# Antibody Fv replacements against a C40 family peptidase

The target was a C40 family peptidase from Actinomycetota.

Target sequence: MPTLTRKNPRSVDEAIAWARNQVNNPSKSWDNLCLSFVAHAYGWSGSGVNYAIDHYKNAPATARHDGDTTPPPGALVYWDTGKRAGHVALYLGNGMIASNDVNRQGKIDIVPMSDISKKWGAKYLGWQAPNFPAGG

Starting Fv, numbered sequentially along each chain: VH: EVQLVQSGAEVKKPGESLNISCKASGYSFTNSFIAWVRQLPGKGLEWMGIIYLGESDTRYSPSFQGQVTISADKSISTAYLQWRSLKASDSAVYYCARISAPRAEEILWGRGTLVTVSS VL: QSVLTQPPSVSGAPGQRVTISCAGSSSNMDDTHVVYWYQQLPGTAPKLLIYGDDERPSGVPDRFSGSKSGTSASLAITGLQAEDEADYYCQSNVLSLDGRGVFGTGTKVTVL

Folding the sequences together gives this model.
């Protein structure tokens, strides 16, 4: 169960519903905006952090679930992609994520969580609660 | 059609510098990773390092950190592997491989560059 | 240094099944790592055979299959053919994102 240090504008269920709606009704292009996407899902206008991998690594070690492949629904899941920013997606449950730039550039698709590692060659880092201490 | 063209075979002496190249043709280079792999005579494959061309971010295997420089020139779609001072033990075939982000299933290998270092 | 251990050689008659193991540790081969397999025909560059532990790129026959369990991966070749005689390498983390990209020691497949 995620532990939040700051109340999100949307609940987990609301964030998931919003993210699912973005598949066919995107509010904007999400090209290279993975951290912004998950922040928006929870109702923030931005995360206050430039890079997804920094958002994970800057969290206290007690808040990170390094290597844990069984996140709860609503968790943020992270990869090292070899790029500066890394990648983050919203975990929906049942092995599925909502993510930008997976099947279609700039779009949101619902795919197996394993797709990022298997198809991109990215290393899974772990998960954390949807905590946005610098969110706006 | 995408191809990787590596520079030709090299015969060098110990202590000499060397710059070998890997040129991609047929598309934009900036959304790709280029990895370098060494294969010593009769031996297996050894990971040397990788560069992400979009940000020129480079990562090296610990065994090769400080031993070589990996770089790129995006204007001509070319990645480089460079030595400041070659050793006889650097005699090998050097491969480049392209990974098209985000599609790792599209890994493409160059044909290799044979480097011979002898006195 | 961290390595992925493969048998030096395996052999089989045409039509047989052979398997190639790839043994690692939690630092280079656990649930956070992804395994790739390459075929290297004599005198040629490696070619991607399996990505994402068990996926085949377009054009690779389905008689090649990959699997991974715990800290070990395996490549299976069924219906062994003469052209399968090659060296085979596993690799963890194709992008080598932490500088620890690791190839296996390599396996020569001989068709009898």
């Amino acid at each position: 169960m995620p532990t939040l240090t700051r109340k999100n504008p949307r609940s987990v269920d609301e964030a998931i519903a919003w993210a699912r709606n973005q598949v066919n009704n995107p509010s904007k292009s999400w090209d290279n905006l993975c951290l912004s996407f998950v922040a928006h899902a929870y109702g923030w206008s931005g995360s206050g952090v430039n890079y997804a991998i920094d958002h994970y690594k800057n969290a206290p070690a007690t808040a990170r679930h390094d290597g844990d492949t069984t996140p709860p629904p609503g968790a943020l899941v992270y990869w090292d992609t070899g790029k500066r920013a890394g990648h983050v997606a919203l975990y929906l449950g049942n092995g599925m994520i909502a993510s930008n730039d997976v099947n279609r550039q700039g779009k949101i698709d619902i795919v197996p969580m394993s797709d990022i590692s298997k198809k991109w060659g990215a290393k899974y880092l772990g998960w954390q609660a949807p905590n946005f201490p610098a969110g706006g | 059609e995408v191809q990787l063209v590596q520079s030709g075979a090299e015969v060098k002496k110990p202590g000499e510098s060397l710059n070998i190249s890997c040129k991609a043709s047929g598309y934009s280079f900036t959304n790709s990773f280029i990895a370098w792999v060494r294969q010593l005579p009769g031996k297996g494959l050894e990971w040397m390092g990788i560069i992400y061309l979009g940000e020129s971010d480079t990562r090296y295997s610990p065994s090769f950190q400080g031993q070589v420089t990996i770089s790129a020139d995006k204007s001509i779609s070319t990645a480089y592997l460079q030595w400041r001072s070659l050793k006889a033990s650097d005699s090998a075939v050097y491969y480049c491989a392209r990974i098209s982000a985000p599609r790792a299933e599209e890994i493409l290998w160059g044909r290799g560059t044979l480097v011979t270092v002898s006195s | 240094q961290s390595v992925l251990t493969q048998p030096p050689s395996v052999s089989g008659a045409p039509g047989q099944r052979v398997t190639i193991s790839c043994a690692g540790s939690s630092s280079n081969m656990d649930d956070t790592h992804v395994v790739y397999w390459y075929q290297q025909l004599p005198g040629t560059a490696p070619k991607l055979l399996i990505y994402g532990d068990d996926e085949r790129p377009s054009g690779v026959p389905d008689r090649f299959s990959g699997s991974k369990s715990g800290t070990s991966a395996s490549l299976a070749i069924t219906g062994l053919q003469a052209e399968d005689e090659a060296d085979y390498y596993c690799q963890s983390n194709v992008l080598s994102l932490d500088g620890r990209g690791v190839f296996g020691t390599g396996t020569k497949v001989t068709v009898l």

All structures, and all gains and losses in binding, were computed rather than measured.

## Round 1: light-chain Gly52 to Tyr and Val94 to His

Light-chain Gly52 grazed target Lys118, and Val94 grazed target Gly121. Under these replacements, predicted binding was far worse than for the starting design, which remained the template. No reliable pose emerged, so crowding by the larger side chains was only a possibility.

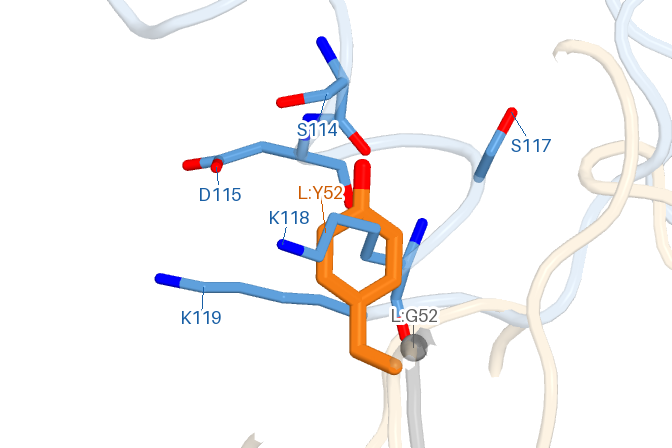
Light-chain Gly52 to Tyr, overlaid on the earlier pose near target Ser117, Lys118 and Lys119, with the old side chain gray, the new orange and target residues blue. Each close-up shows one of several predicted models, with close polar atoms joined by dashes; some don't hold up in repeat predictions, and the text doesn't count them.

## Round 2: light-chain His33 to Gln and Leu97 to Ser

Light-chain His33 rested against target Lys123, and Leu97 against target Asp80, Thr81 and Gly82. After both replacements, predicted affinity was higher, and this became the template. Gln33 kept the Lys123 contact, while Ser97 hydrogen-bonded to Asp80, although heavy-chain Arg59 lost its salt bridge there. A hydroxyl plausibly suited the carboxylate better than leucine had.

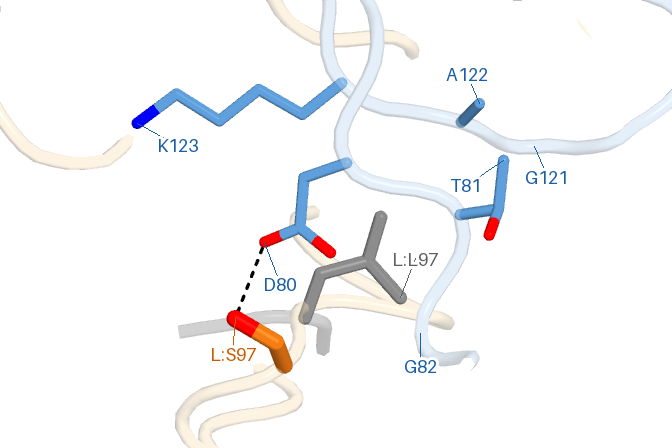
Light-chain Leu97 to Ser near target Asp80, Thr81 and Gly82.

## Round 3: heavy-chain Arg103 to Trp and light-chain Thr32 to Gly

Heavy-chain Arg103 skimmed target Lys119. Light-chain Thr32 packed against target Gly67, Lys123 and Tyr124, sharing a backbone hydrogen bond with the last. The modelled interface was much less stable, and the template stood. Gly32 kept that bond but lost the packing, a possible cost that Trp103, still barely reaching Lys119, did not offset.

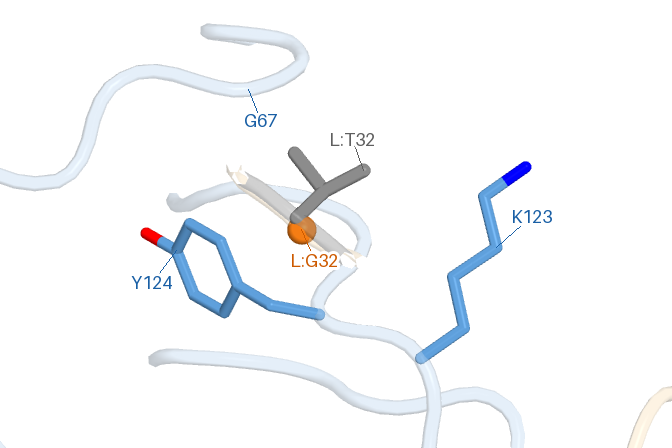
Light-chain Thr32 to Gly near target Gly67, Lys123 and Tyr124.

## Round 4: heavy-chain Tyr52 to Asp and light-chain Asp54 to Met

Heavy-chain Tyr52 lay against target Lys83, and light-chain Asp54 formed a salt bridge with target Lys118. Computed binding dropped sharply, and the pair was discarded. Asp52 paired with Lys83, but Lys118 lost its bridges to both light-chain position 54 and Glu55. The new bridge apparently could not repay those losses and the missing aromatic packing.

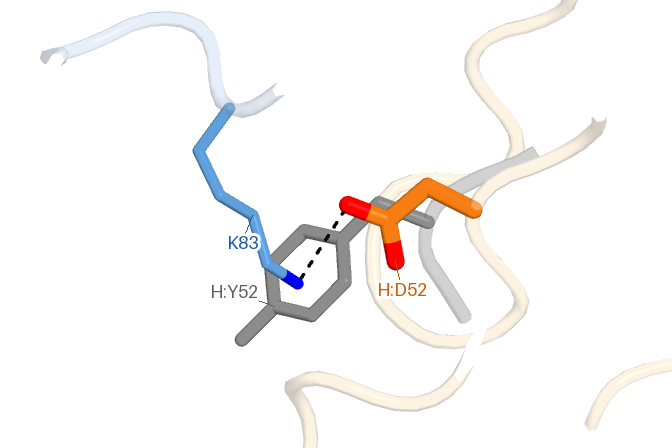
Heavy-chain Tyr52 to Asp beside target Lys83.

## Round 5: heavy-chain Ser100 to Tyr and Ala101 to Gln

Neither heavy-chain Ser100 nor Ala101, both in CDR-H3, touched the target steadily. The replacements were predicted to favor binding and entered the template. Gln101 hydrogen-bonded to target Lys83 and the backbones of Thr81 and Trp120, also packing against Lys83 and Trp120. Its long amide side chain probably bridged a gap alanine could not. Tyr100 made no lasting contact but might have helped indirectly.

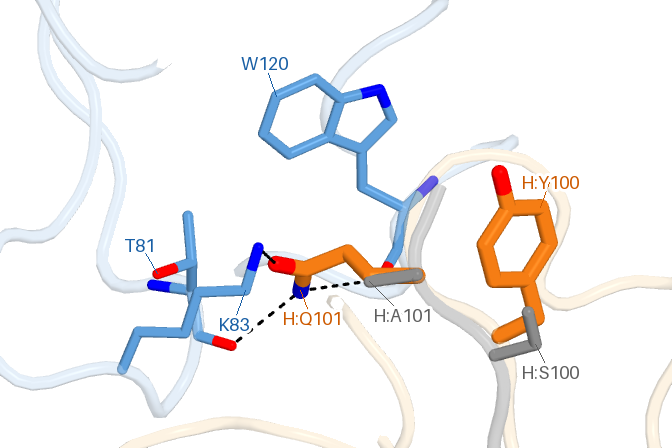
Heavy-chain Ala101 to Gln and Ser100 to Tyr, with target Thr81, Lys83 and Trp120.

## Round 6: heavy-chain Phe33 to Val and light-chain Gln33 to Trp

Heavy-chain Phe33 covered target Gly82 and Lys83, while light-chain Gln33 leaned on target Lys123. With both replaced, expected affinity was lower, so the template was kept. Trp33 still met Lys123, but Val33 lost contact, and heavy-chain Gln101 lost its hydrogen bond to Lys83. Valine seemed too short to stand in for the ring.

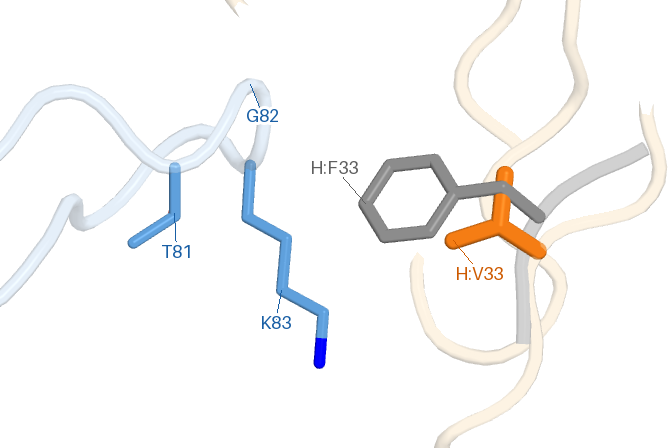
Heavy-chain Phe33 to Val near target Thr81, Gly82 and Lys83.

## Round 7: light-chain Val34 to Gly and Asn93 to Val

Light-chain Val34 packed against target Ser117 and Lys118, and Asn93 brushed target Lys123. Under these replacements, modelled binding was much worse, and neither was retained. Both positions lost contact, and light-chain Thr32 lost its backbone bond to target Tyr124. Glycine may have loosened CDR-L1 while leaving the target helix uncovered.

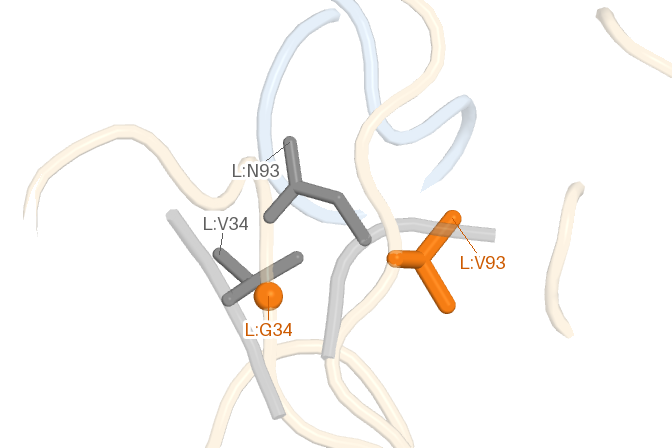
Light-chain Val34 to Gly and Asn93 to Val, with the old binder overlaid on the new pose and no target residue near enough to draw.

## Round 8: light-chain Gly52 to Asp and Asp98 to Asn

Light-chain Gly52 just reached target Lys118, and Asp98 had no steady partner. Afterward, predicted affinity was far lower, leaving the template unchanged. Asp52 packed against Lys118 without a salt bridge, and Asn98 stayed unengaged. Light-chain Thr32, Gln33 and Val34 lost contacts with target Tyr124, Lys123 and Ser117, suggesting that the added side chain displaced CDR-L1.

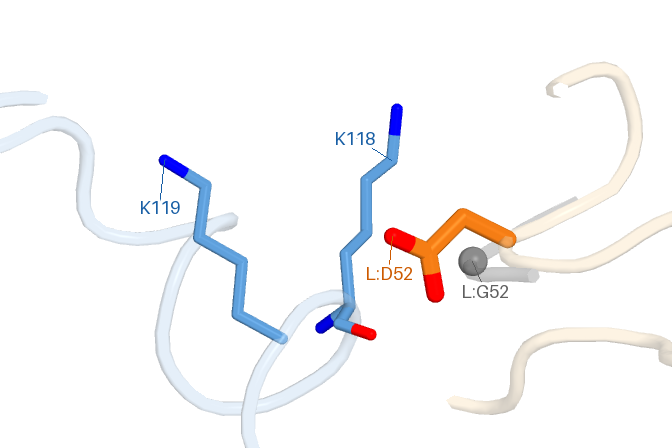
Light-chain Gly52 to Asp near target Lys118 and Lys119.

## Round 9: light-chain Gly52 to Ser and Leu95 to Phe

Light-chain Gly52 lightly touched target Lys118, and Leu95 made backbone hydrogen bonds with target Gly82 and Gly121. The resulting interface was predicted to be less stable and was set aside. Ser52 bonded to the Lys118 backbone, and Phe95 spread over target Thr81, Gly82, Trp120 and Gly121. However, light-chain Glu55 lost its salt bridge and heavy-chain Gln101 its Lys83 bond, so the added bulk may have disturbed better interactions.

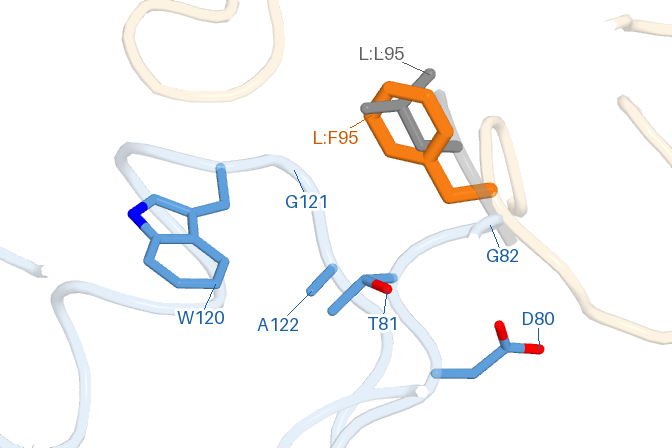
Light-chain Leu95 to Phe near target Thr81, Gly82, Trp120 and Gly121.

## Round 10: heavy-chain Pro102 to Ile and light-chain Tyr36 to Glu

Heavy-chain Pro102 grazed target Lys119 and Trp120, while light-chain Tyr36 hydrogen-bonded to the target's Lys118 backbone. Binding fell in the prediction, and the template stayed. Ile102 packed against Trp120, but Glu36 lost contact and heavy-chain Gln101 lost its bond to target Thr81. Glutamate probably lacked tyrosine's reach, and proline may have shaped CDR-H3.

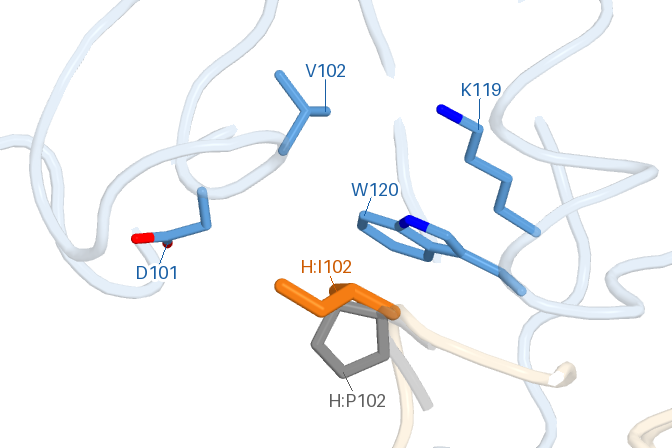
Heavy-chain Pro102 to Ile near target Lys119 and Trp120.

## Round 11: heavy-chain Phe33 to Ile and light-chain Thr32 to Ser

Heavy-chain Phe33 sat against target Gly82 and Lys83. Light-chain Thr32 touched target Gly67 and Tyr124, bonding to the latter's backbone. The pair was computed to be unfavorable for binding and was dropped. Ile33 lost contact, as valine had, and Ser32 touched only target Lys123. Both the flat ring and threonine's methyl group may have mattered.

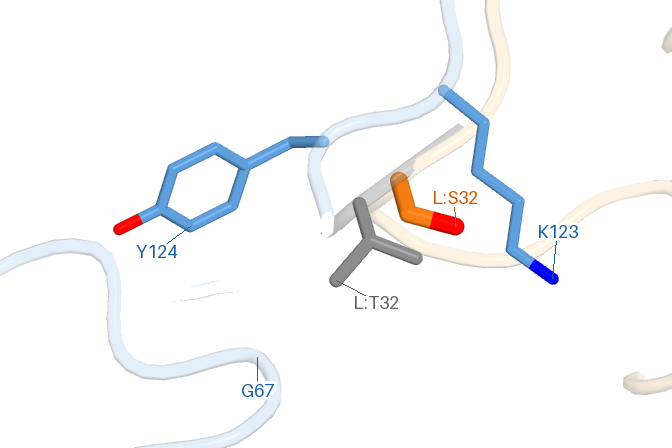
Light-chain Thr32 to Ser near target Gly67, Lys123 and Tyr124.

## Round 12: heavy-chain Glu55 to Asp and light-chain Gly52 to Asn

Heavy-chain Glu55 skimmed target Arg84, as light-chain Gly52 did target Lys118. Once both were replaced, expected affinity was much lower, and the template held. Asp55 remained marginal, while Asn52 pressed against Lys118. The same CDR-L1 contacts vanished as in round 8, pointing to size rather than charge at light-chain position 52.

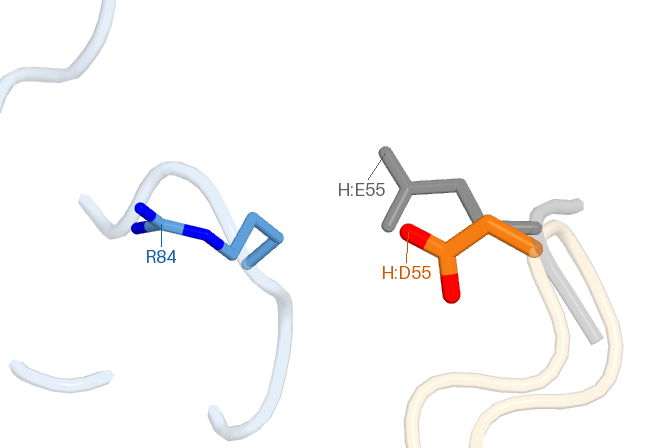
Heavy-chain Glu55 to Asp beside target Arg84.

## Round 13: light-chain Tyr51 to Ser and Ser96 to Asn

Light-chain Tyr51, a framework residue, packed against target Lys118. Ser96 brushed target Asp80, Gly82, Gly121 and Lys123. Under these replacements, predicted binding was worse, and neither was kept. Asn96 met Asp80, but Ser51 lost contact and light-chain Glu55 lost its salt bridge. The ring may have held Lys118 in position for that pairing.

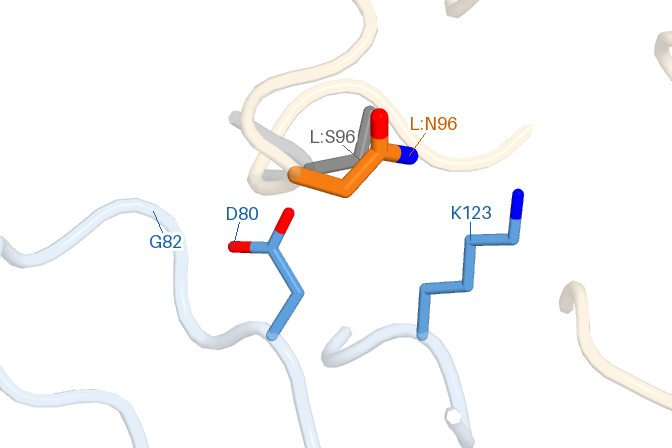
Light-chain Ser96 to Asn near target Asp80, Gly82 and Lys123.

## Round 14: light-chain Val34 to Ser and Leu95 to Val

Light-chain Val34 rested on target Ser117 and Lys118, and Leu95 shared backbone bonds with target Gly82 and Gly121. After the replacements, modelled affinity was higher, giving a new template. Ser34 hydrogen-bonded to the side chain and backbone of Ser117, which glycine had not done. Val95 traded the backbone bonds for packing against target Thr81. The polar match plausibly helped, though neither replacement was tested alone.

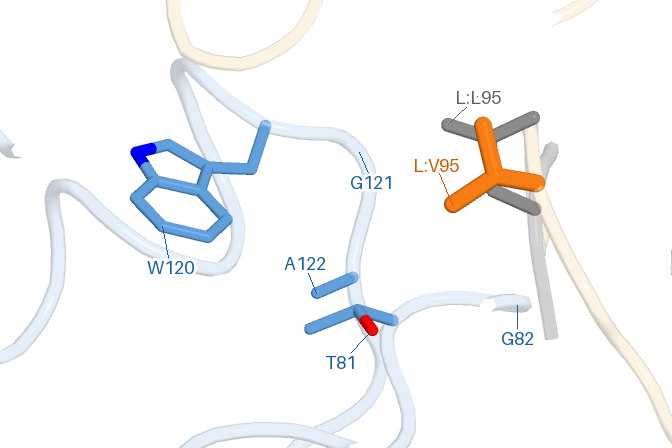
Light-chain Leu95 to Val near target Thr81, Gly82, Trp120 and Gly121.

## Round 15: light-chain Gln33 to His and Ser97 to Leu

Light-chain Gln33 packed against target Lys123, and Ser97 hydrogen-bonded to target Asp80. With the starting residues restored, the computed interface was far less stable, and the template was retained. His33 still met Lys123, while Leu97 packed against Asp80 and bonded to it only through its own backbone. This again suggested that the carboxylate preferred a hydroxyl.

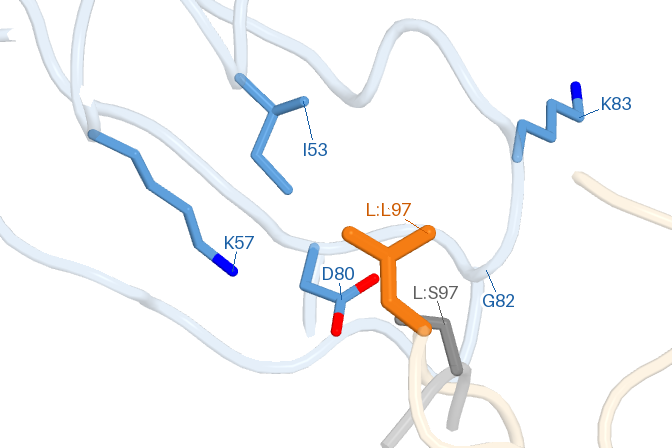
Light-chain Ser97 to Leu near target Asp80, Gly82 and Lys83.

## Round 16: heavy-chain Gln101 to Val and light-chain Glu55 to Asp

Heavy-chain Gln101 hydrogen-bonded to target Thr81, Lys83 and Trp120. Light-chain Glu55 packed against target Lys118 and formed a salt bridge with it. Predicted binding dropped, and the pair was rejected. Val101 kept only packing against Trp120, and Asp55 kept only the bridge. Losing the amide's hydrogen bonds was the likelier cost.

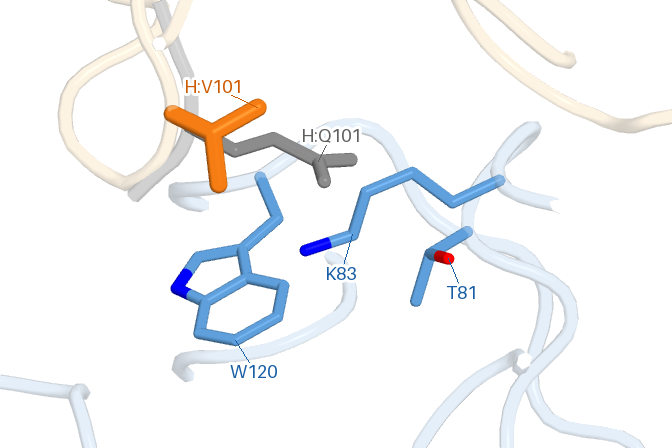
Heavy-chain Gln101 to Val near target Thr81, Lys83 and Trp120.

## The final design

The round 14 template was the best overall, with a confidently modelled interface and far better predicted binding than the start. It carried heavy-chain Tyr100 and Gln101, and light-chain Gln33, Ser34, Val95 and Ser97.

Final sequence: VH: EVQLVQSGAEVKKPGESLNISCKASGYSFTNSFIAWVRQLPGKGLEWMGIIYLGESDTRYSPSFQGQVTISADKSISTAYLQWRSLKASDSAVYYCARIYQPRAEEILWGRGTLVTVSS VL: QSVLTQPPSVSGAPGQRVTISCAGSSSNMDDTQSVYWYQQLPGTAPKLLIYGDDERPSGVPDRFSGSKSGTSASLAITGLQAEDEADYYCQSNVVSSDGRGVFGTGTKVTVL

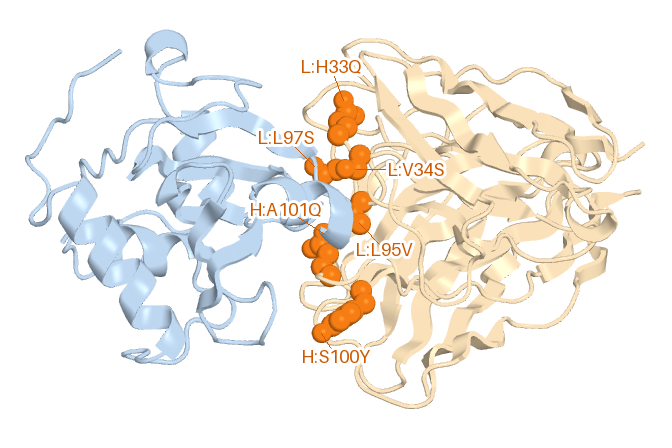
The final complex, with the target pale blue, the binder pale orange and side chains differing from the start as orange spheres.

## What the target wanted from a binder

Replacements always came in pairs, so individual preferences were inferences. Along the target's Asp80 to Lys83 stretch, the predictions favored aromatic rings at heavy-chain 33 and 52, a hydroxyl at light-chain 97 and a compact valine at light-chain 95. Heavy-chain Gln101 linked this stretch to target Trp120, which heavy-chain Pro102 and Ala104 also covered.

At the target helix, they favored serine at light-chain 34 for Ser117, and acids at light-chain 54 and 55 with tyrosines at 36 and 51 around Lys118. Light-chain Thr32 and Gln33 suited the target strand bearing Lys123 and Tyr124.

The predictions argued against adding a side chain at light-chain 52, shrinking light-chain Thr32, removing the contacting aromatic rings, or exchanging well-placed polar groups for hydrophobic ones. New contacts were a poor guide when established ones disappeared alongside them.